Student: The target is a DUF695 domain-containing protein from Sphingomonadales: MGLHGPSLSRYRSGMPSSADRALYSNLVIIRWQYADANAGALPDDDTLERMTEFEDAVLEAADHEKYWGSGVAVLTENGVREWRFYTPDTSEFMDNFNRVLADKDAYPIDFQVFDDPEWIALAELQSAQSDGDGDDEDI

The starting nanobody, numbered sequentially along its chain, is: QLQLVESGGGLVQAGGSMRLSCAASGSISNYFMGWHRQAPGKQRELVAAILGNYTGYDDSVKGRFTISRDNTKNTVYLQMNSLKVEDTAVYYCARLLGVSGGARYWGQGTQVTVSS

In silico complex, binder last:
């Protein structure tokens, strides 16, 4: 594989307490495939507009209400955009997610859920970015 | 590529019960899985869905149908009780896309016929 397309990463830079992590122990990953892998492109303007509508609805509600989900990362690479949340309860998450989007057109999203009470997945993003960009990672 | 194979359909008398199974060619434990059905002359509709501890049901089947899974067998189930003639349809197992009722992967379907 000689080339890869541009990528964007936004993720939480800190960690909540271990008690809060254990409470929000379920990692929900939502994926939107907008292009084939190795296409080398970010979303086009129409797709980005739809993604922004989705993101604004879901992240704003989760941030204001807090009890059902905490958005921690948005990752764009290889024709896929991912949104990652931690939640105390997957059923609570899905009920509120469905409520928030009830009056919107359908989005082409796929879901995965993992048990991650130590927030290892976020820690790996934080570590990989420090290792990969050559920043002033503390030694 | 995920492959989904349904089984357990057939003919059943109204008021009866039936259990559908969906065997997956790979792990499904972390994915949004569900069942759709398509009655003659109607659009395919989402019946039941499962993701982690979340289960969701169409109003027409709440209290009668139960979705479950066995992650060690990579299998999703639909237990159908108190069957009605209007439950007659081809039932499809699916790995679901979002809340739209669409799917990324479909099984081939299994016929359920409820006789009065």
């Amino acid at each position: 594989m000689g080339l890869h397309g541009p990528s964007l990463s936004r993720y939480r830079s800190g960690m909540p307490s271990s008690a809060d992590r254990a409470l929000y122990s379920n990692l929900v990953i939502i994926r939107w495939q907008y292009a084939d892998a190795n296409a080398g492109a970010l979303p086009d303007d129409d797709t980005l507009e739809r993604m922004t509508e989705f993101e604004d609805a879901v992240l704003e509600a989760a941030d204001h209400e807090k009890y059902w989900g905490s958005g921690v990362a948005v990752l764009t690479e290889n024709g896929v955009r991912e949104w990652r949340f931690y939640t105390p309860d997957t059923s609570e998450f899905m009920d509120n997610f469905n409520r928030v989007l009830a009056d919107k057109d359908a989005y082409p999203i796929d879901f995965q859920v993992f048990d991650d009470p130590e927030w290892i997945a976020l820690a790996e993003l934080q570590s990989a970015q420090s290792d990969g960009d050559g920043d002033d990672e503390d030694i | 590529q995920l492959q989904l194979v349904e089984s357990g359909g057939g003919l059943v008398q109204a008021g009866g019960s039936m259990r559908l199974s969906c065997a997956a060619s790979g792990s499904i434990s972390n994915y949004f899985m569900g069942w759709h059905r398509q009655a003659p002359g109607k659009q395919r509709e989402l019946v039941a869905a499962i993701l982690g501890n979340y289960t969701g049901y169409d109003d027409s089947v709440k209290g009668r149908f139960t979705i479950s899974r066995d992650n060690t067998k990579n299998t999703v189930y639909l237990q159908m009780n108190s069957l009605k003639v209007e439950d007659t349809a081809v039932y499809y197992c699916a790995r679901l896309l979002g809340v739209s009722g669409g799917a990324r992967y479909w099984g081939q379907g299994t016929q359920v016929t409820v006789s009065s």

Tutor: All the structures and binding changes here are computed predictions, not experimental observations.

Student: Would N53Y with L97I hurt how this binder sticks to the target?

Tutor: Yes, it's predicted to hurt badly, so the starting design remains our baseline. Binder Asn53, in CDR2, hydrogen-bonds to target Asp89 and the backbone of Ser91, while Leu97, in CDR3, rests against target Asp110. The mutant has no reliable placement. A bulky tyrosine may not fit that small polar site, but either mutation could be responsible.

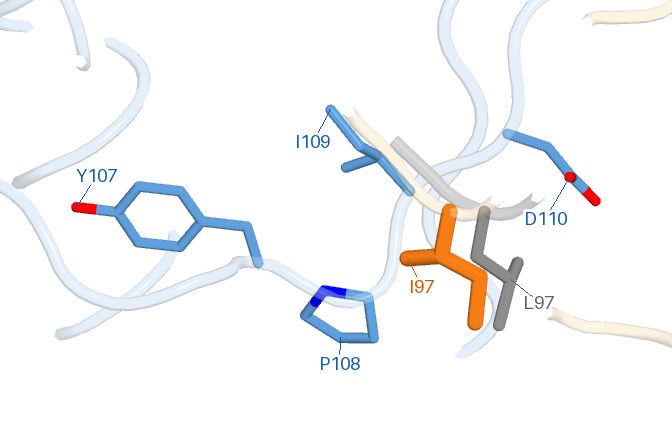
L97I is shown with the old side chain gray, the new one orange, and target Tyr107, Pro108, Ile109 and Asp110 blue. Here and below, any dashes link polar atoms that lie close in one sampled model; the description keeps to bonds found in a majority of the models.

Student: Does F32Y with S100R cost us anything in binding?

Tutor: No, it gains predicted binding and becomes the baseline. In CDR1, Tyr32 keeps phenylalanine's contacts with target Met94 and Phe111. In CDR3, Ser100 only grazes target Ala106, whereas the longer Arg100 hydrogen-bonds to the target backbone at Ala102 and Lys104. The binder also shifts, and neither mutation can take the credit alone.

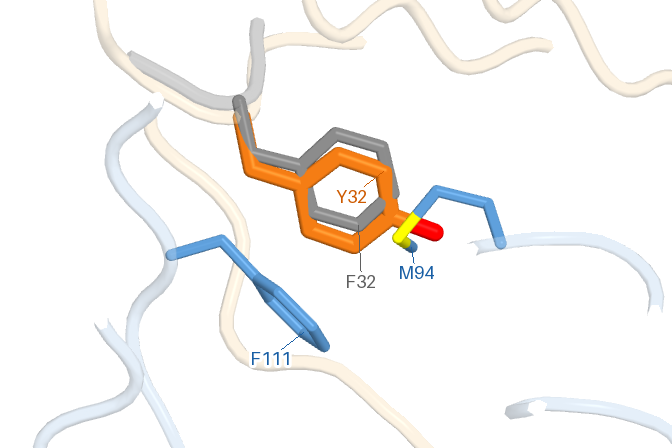
F32Y is shown beside target Met94 and Phe111.

Student: Is the mutant with N30W and G98V expected to bind less or more avidly than the baseline?

Tutor: Far less avidly, by prediction, so both are dropped. Binder positions 30 and 98 keep their backbone hydrogen bonds to target Val113 and Ile109, respectively. Trp30 still touches target Phe114 but loses asparagine's packing against Val113, while Val98 adds contacts with target Ile109 and Phe111. The binder moves too, but the contacts don't readily explain so large a loss.

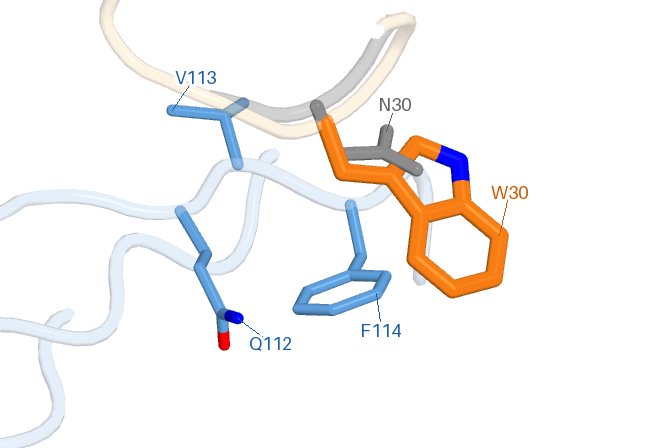
N30W is shown beside target Gln112, Val113 and Phe114.

Student: Is the mutant with G52F and R104P a stronger binder?

Tutor: No, it's modelled as much weaker, and the baseline stays. Binder Gly52 lightly touches target Val113, and binder Arg104 forms a salt bridge with target Asp110. The mutant's position is uncertain, so I can only infer causes: phenylalanine may crowd CDR2, while proline removes the positive charge and constrains the CDR3 backbone.

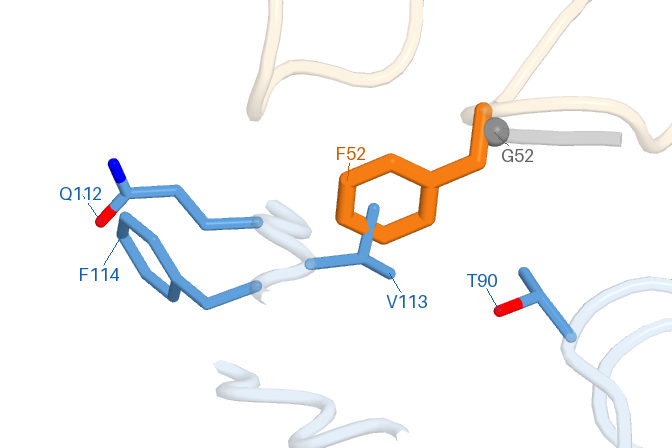
G52F is laid onto the earlier design's pose, near target Thr90, Gln112, Val113 and Phe114.

Student: Tell me whether Y54W with V99L affects binding.

Tutor: It doesn't appear to: predicted binding is about the same, so neither is kept. In CDR2, Trp54 covers target Thr90, Ser91 and Met94 as tyrosine does, and adds a hydrogen bond to Asp95. As the binder shifts, its Leu99 gives up valine's contacts with target Tyr107, including a backbone hydrogen bond, and lies against target Phe97, Asn98, Leu101 and Phe111. Gains and losses may cancel.

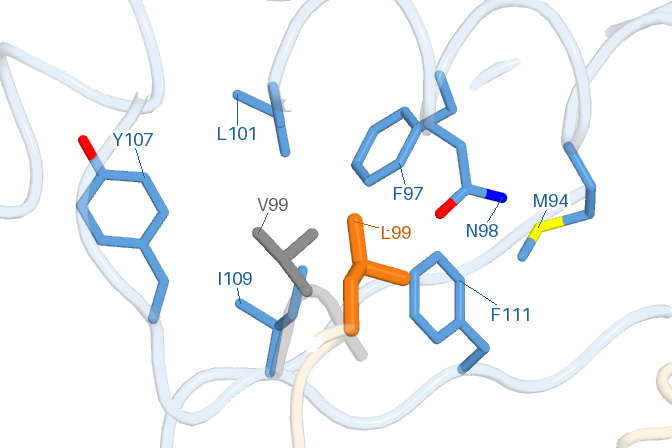
V99L is shown among target residues including Phe97, Asn98, Leu101, Tyr107 and Phe111.

Student: How should Y54W with G98N rank against the baseline?

Tutor: Above it in predicted binding, so both carry forward. Binder Trp54 again hydrogen-bonds to target Asp95, keeping Ser91 and Met94 but losing Thr90. Binder Asn98 retains glycine's backbone bond to target Ile109 and adds packing against Ile109 and Phe111. The binder resettles, bringing its Val99 against target Ala106 and Pro108. This pair doesn't separate the two mutations' contributions.

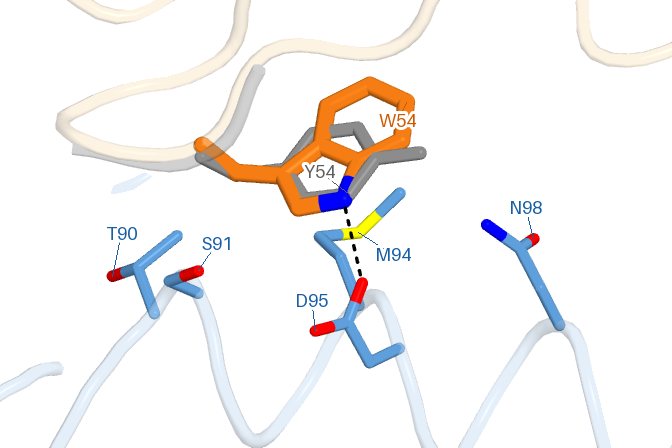
Y54W is shown beside target Thr90, Ser91, Met94, Asp95 and Asn98.

Student: Would L97W hurt how the binder sticks?

Tutor: Yes, it's predicted to hurt severely, so Leu97 stays. That binder leucine sits against target Asp110, and with tryptophan no dependable bound arrangement emerges. The large, rigid ring probably needs more room than this spot offers.

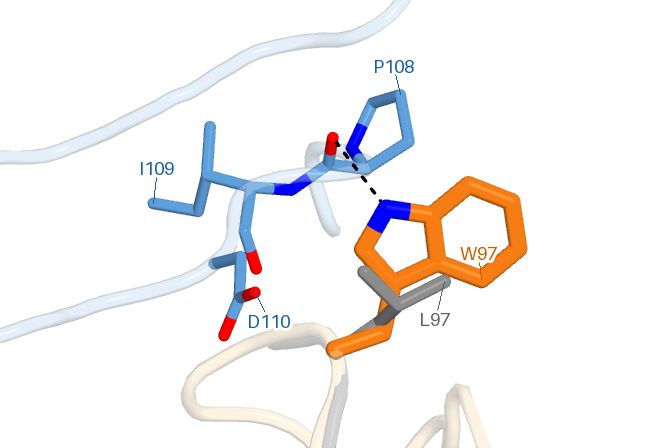
L97W is shown beside target Pro108, Ile109 and Asp110.

Student: Does L51I with R100G cost us any binding?

Tutor: Yes, much of the predicted binding is lost, and neither is kept. Binder Leu51 nestles among target Thr90, Met94, Phe111 and Val113, while binder Arg100 now only brushes target Ala106. The mutant can't be placed with confidence. Isoleucine branches nearer the backbone and may fit that largely hydrophobic patch poorly, or glycine may loosen CDR3.

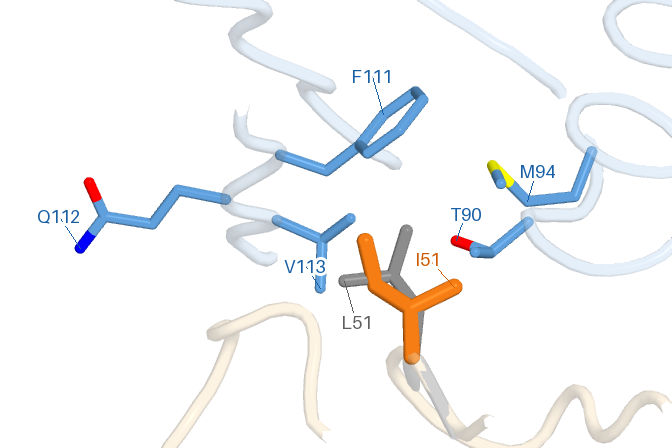
L51I is laid onto the earlier design's pose, near target Thr90, Met94, Phe111, Gln112 and Val113.

Student: Should the W54D mutant bind less or more avidly than the baseline?

Tutor: Much less avidly, the prediction says, so Trp54 stays. The binder's tryptophan lies over target Ser91 and Met94 and hydrogen-bonds to Asp95. The mutant's contacts are uncertain, but aspartate would remove the broad ring and put a negative charge near target Asp95, plausibly repelling it.

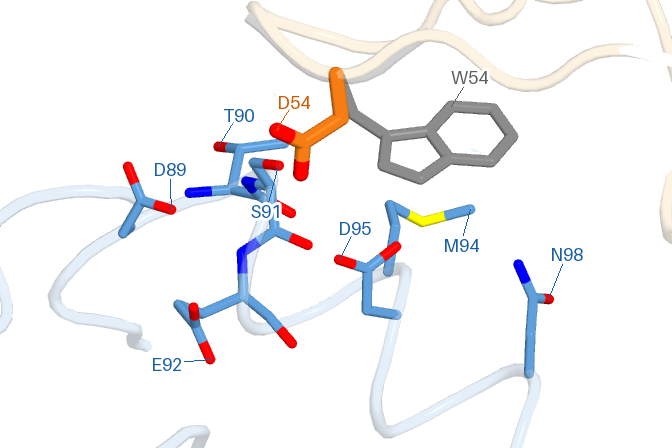
W54D is laid onto the earlier design's pose, near target residues including Ser91, Glu92, Met94 and Asp95.

Student: Does L96N with R100Q make a stronger binder?

Tutor: No, it's expected to be far weaker, and the baseline holds. Binder Leu96 and Arg100 make only glancing contact with target Asp110 and Ala106, respectively, and the mutant finds no trustworthy placement. Those contacts don't explain the loss, though either residue might support the shape of CDR3.

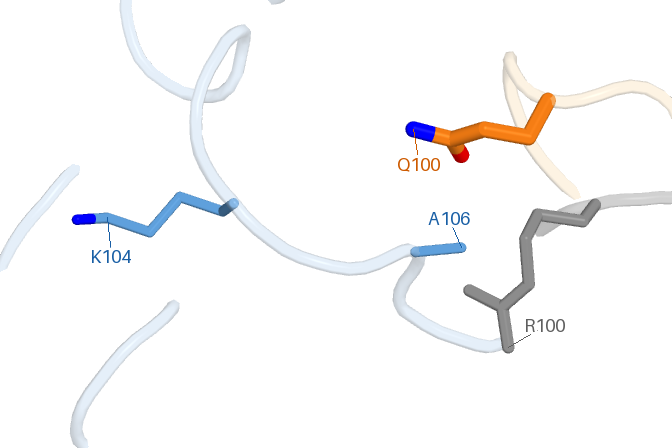
R100Q is shown beside target Lys104 and Ala106.

Student: Tell me whether R104F affects binding.

Tutor: It seems to: computed binding weakens sharply, so Arg104 stays. The binder's arginine hydrogen-bonds to target Gln33 in this baseline, whereas phenylalanine merely skims Gln33 and Asp110. Despite some gains elsewhere, binder Tyr31 loses its hydrogen bond to target Gln112, and binder Leu97 and Val99 lose packing against target Asp110 and Ala106. This polar, acidic spot appears to prefer a positively charged hydrogen-bond donor.

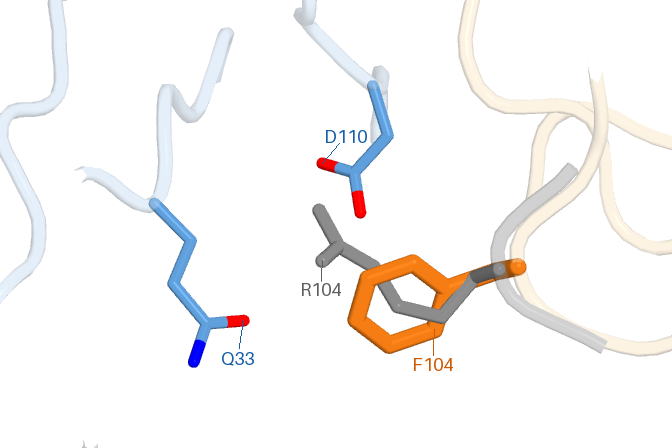
R104F is shown beside target Gln33 and Asp110.

Student: Where should Y31M rank against the baseline?

Tutor: Above it in modelled binding, making it the new baseline. Binder Tyr31 touches and hydrogen-bonds to target Gln112, while Met31 hardly reaches Phe111 and Gln112. Binder Leu51 gains contact with Gln112, although binder Arg95 ends up near the like-charged target Arg31. The contacts don't clearly explain the gain; perhaps flexible methionine lets neighbouring residues settle better.

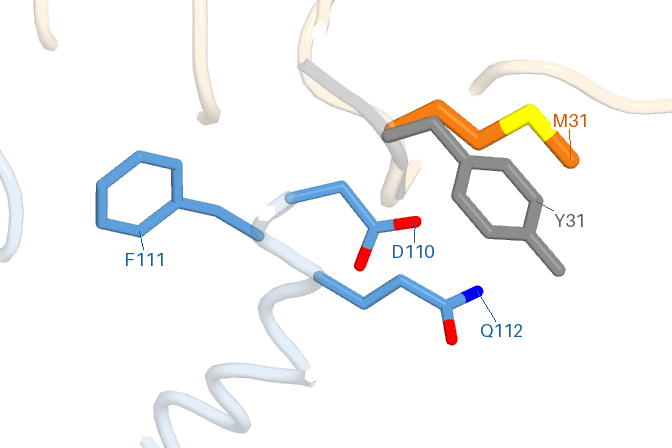
Y31M is shown beside target Asp110, Phe111 and Gln112.

Student: Would N53D with N98T hurt binding?

Tutor: Yes, it's predicted to hurt greatly, so neither is adopted. Binder Asp53 loses asparagine's hydrogen bonds to target Asp89 and Ser91. Binder Thr98 keeps the contacts with target Ile109 and Phe111 and adds a hydrogen bond to the Tyr107 backbone, while binder Arg104 loses its salt bridge to target Asp110. I suspect N53D, which swaps a donor for a negative charge near Asp89, but the pair doesn't prove it.

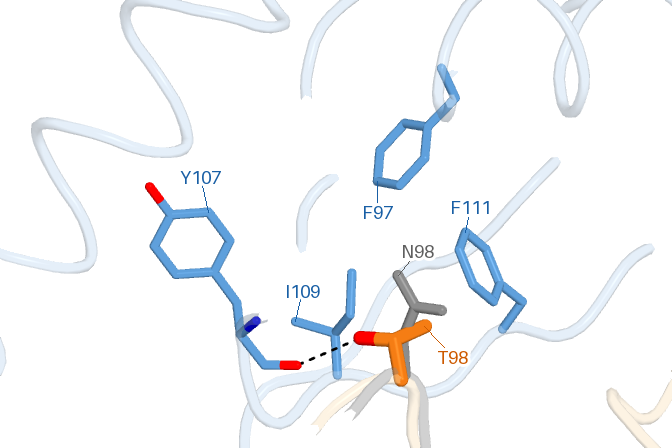
N98T is shown beside target Phe97, Tyr107, Ile109 and Phe111.

Student: Does M31Y with R104Q cost us anything?

Tutor: Yes, the predicted loss is large, and the baseline stands. Binder Tyr31 regains its hydrogen bond to target Gln112, but Gln104 lacks arginine's bonds to target Gln33 and Asp110. Binder Leu51, Leu97 and Val99 also lose some packing. Both mutations may contribute, since one reverses a favorable change and the other removes the charge facing Asp110.

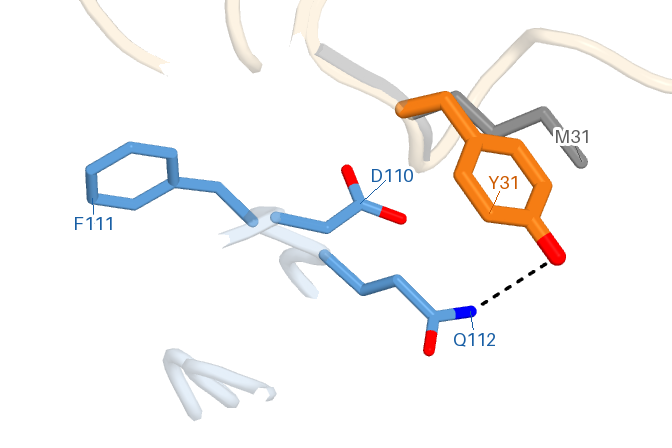
M31Y is shown beside target Asp110, Phe111 and Gln112.

Student: Should the W54Y mutant bind less or more avidly than the baseline?

Tutor: Far less avidly in the prediction, so Trp54 is retained. Both binder rings cover target Thr90, Ser91 and Met94, but tyrosine hydrogen-bonds to target Asn98 instead of Asp95. CDR3 gains some contacts, yet its Leu97 loses packing against target Asp110, and its Asn98 against Ile109 and Phe111. Tryptophan may help seat the whole binder, though its pairing with V99L shows no net gain, so context seems to matter.

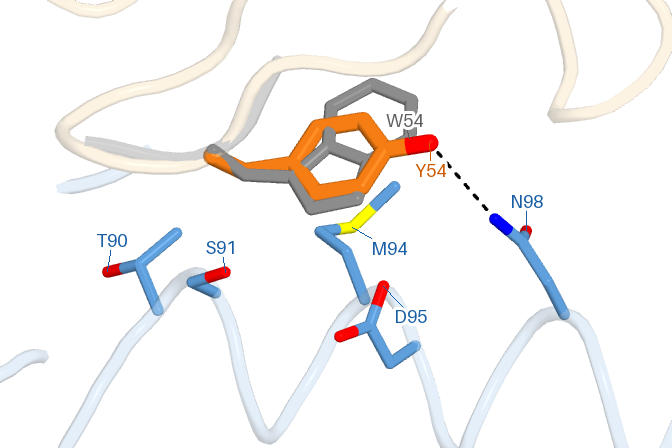
W54Y is shown beside target Thr90, Ser91, Met94, Asp95 and Asn98.

Student: Which design ranks best overall?

Tutor: The one carrying Y31M, F32Y, Y54W, G98N and S100R, which is predicted to bind far better than the start: QLQLVESGGGLVQAGGSMRLSCAASGSISNMYMGWHRQAPGKQRELVAAILGNWTGYDDSVKGRFTISRDNTKNTVYLQMNSLKVEDTAVYYCARLLNVRGGARYWGQGTQVTVSS

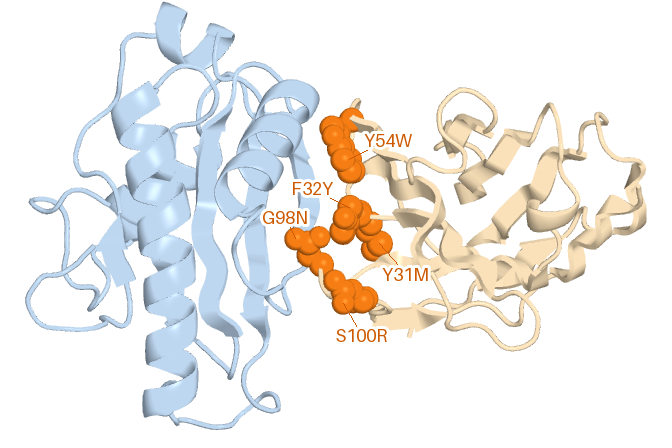
The final complex shows the target in pale blue and the binder in pale orange, with side chains that differ from the start as orange spheres.

Student: What does this target want from a binder?

Tutor: The predictions favor backbone pairing, with binder Asn30, Tyr32 and Asn98 hydrogen-bonding to target Val113, Phe111 and Ile109, respectively. In CDR2, they favor leucine at 51 on the hydrophobic patch around target Met94 and Phe111, a small neutral donor at 53 for Asp89 and Ser91, and tryptophan at 54 to cover Met94 and reach Asp95.

In CDR3, the favored design has Arg95 and Arg104 forming salt bridges with target Asp110, Leu97 alongside, and Val99 against target Ala106 to Pro108. At binder position 31, methionine outranks tyrosine despite making less direct contact.

The predictions argue against aspartate or tyrosine at binder position 54, a bulky ring at 97, and giving up arginine at 104. More tentatively, because the evidence comes from paired mutations, they discourage large aromatics at 30 and 52, valine at 98, and replacing Leu51, Asn53, Leu96 or Arg100.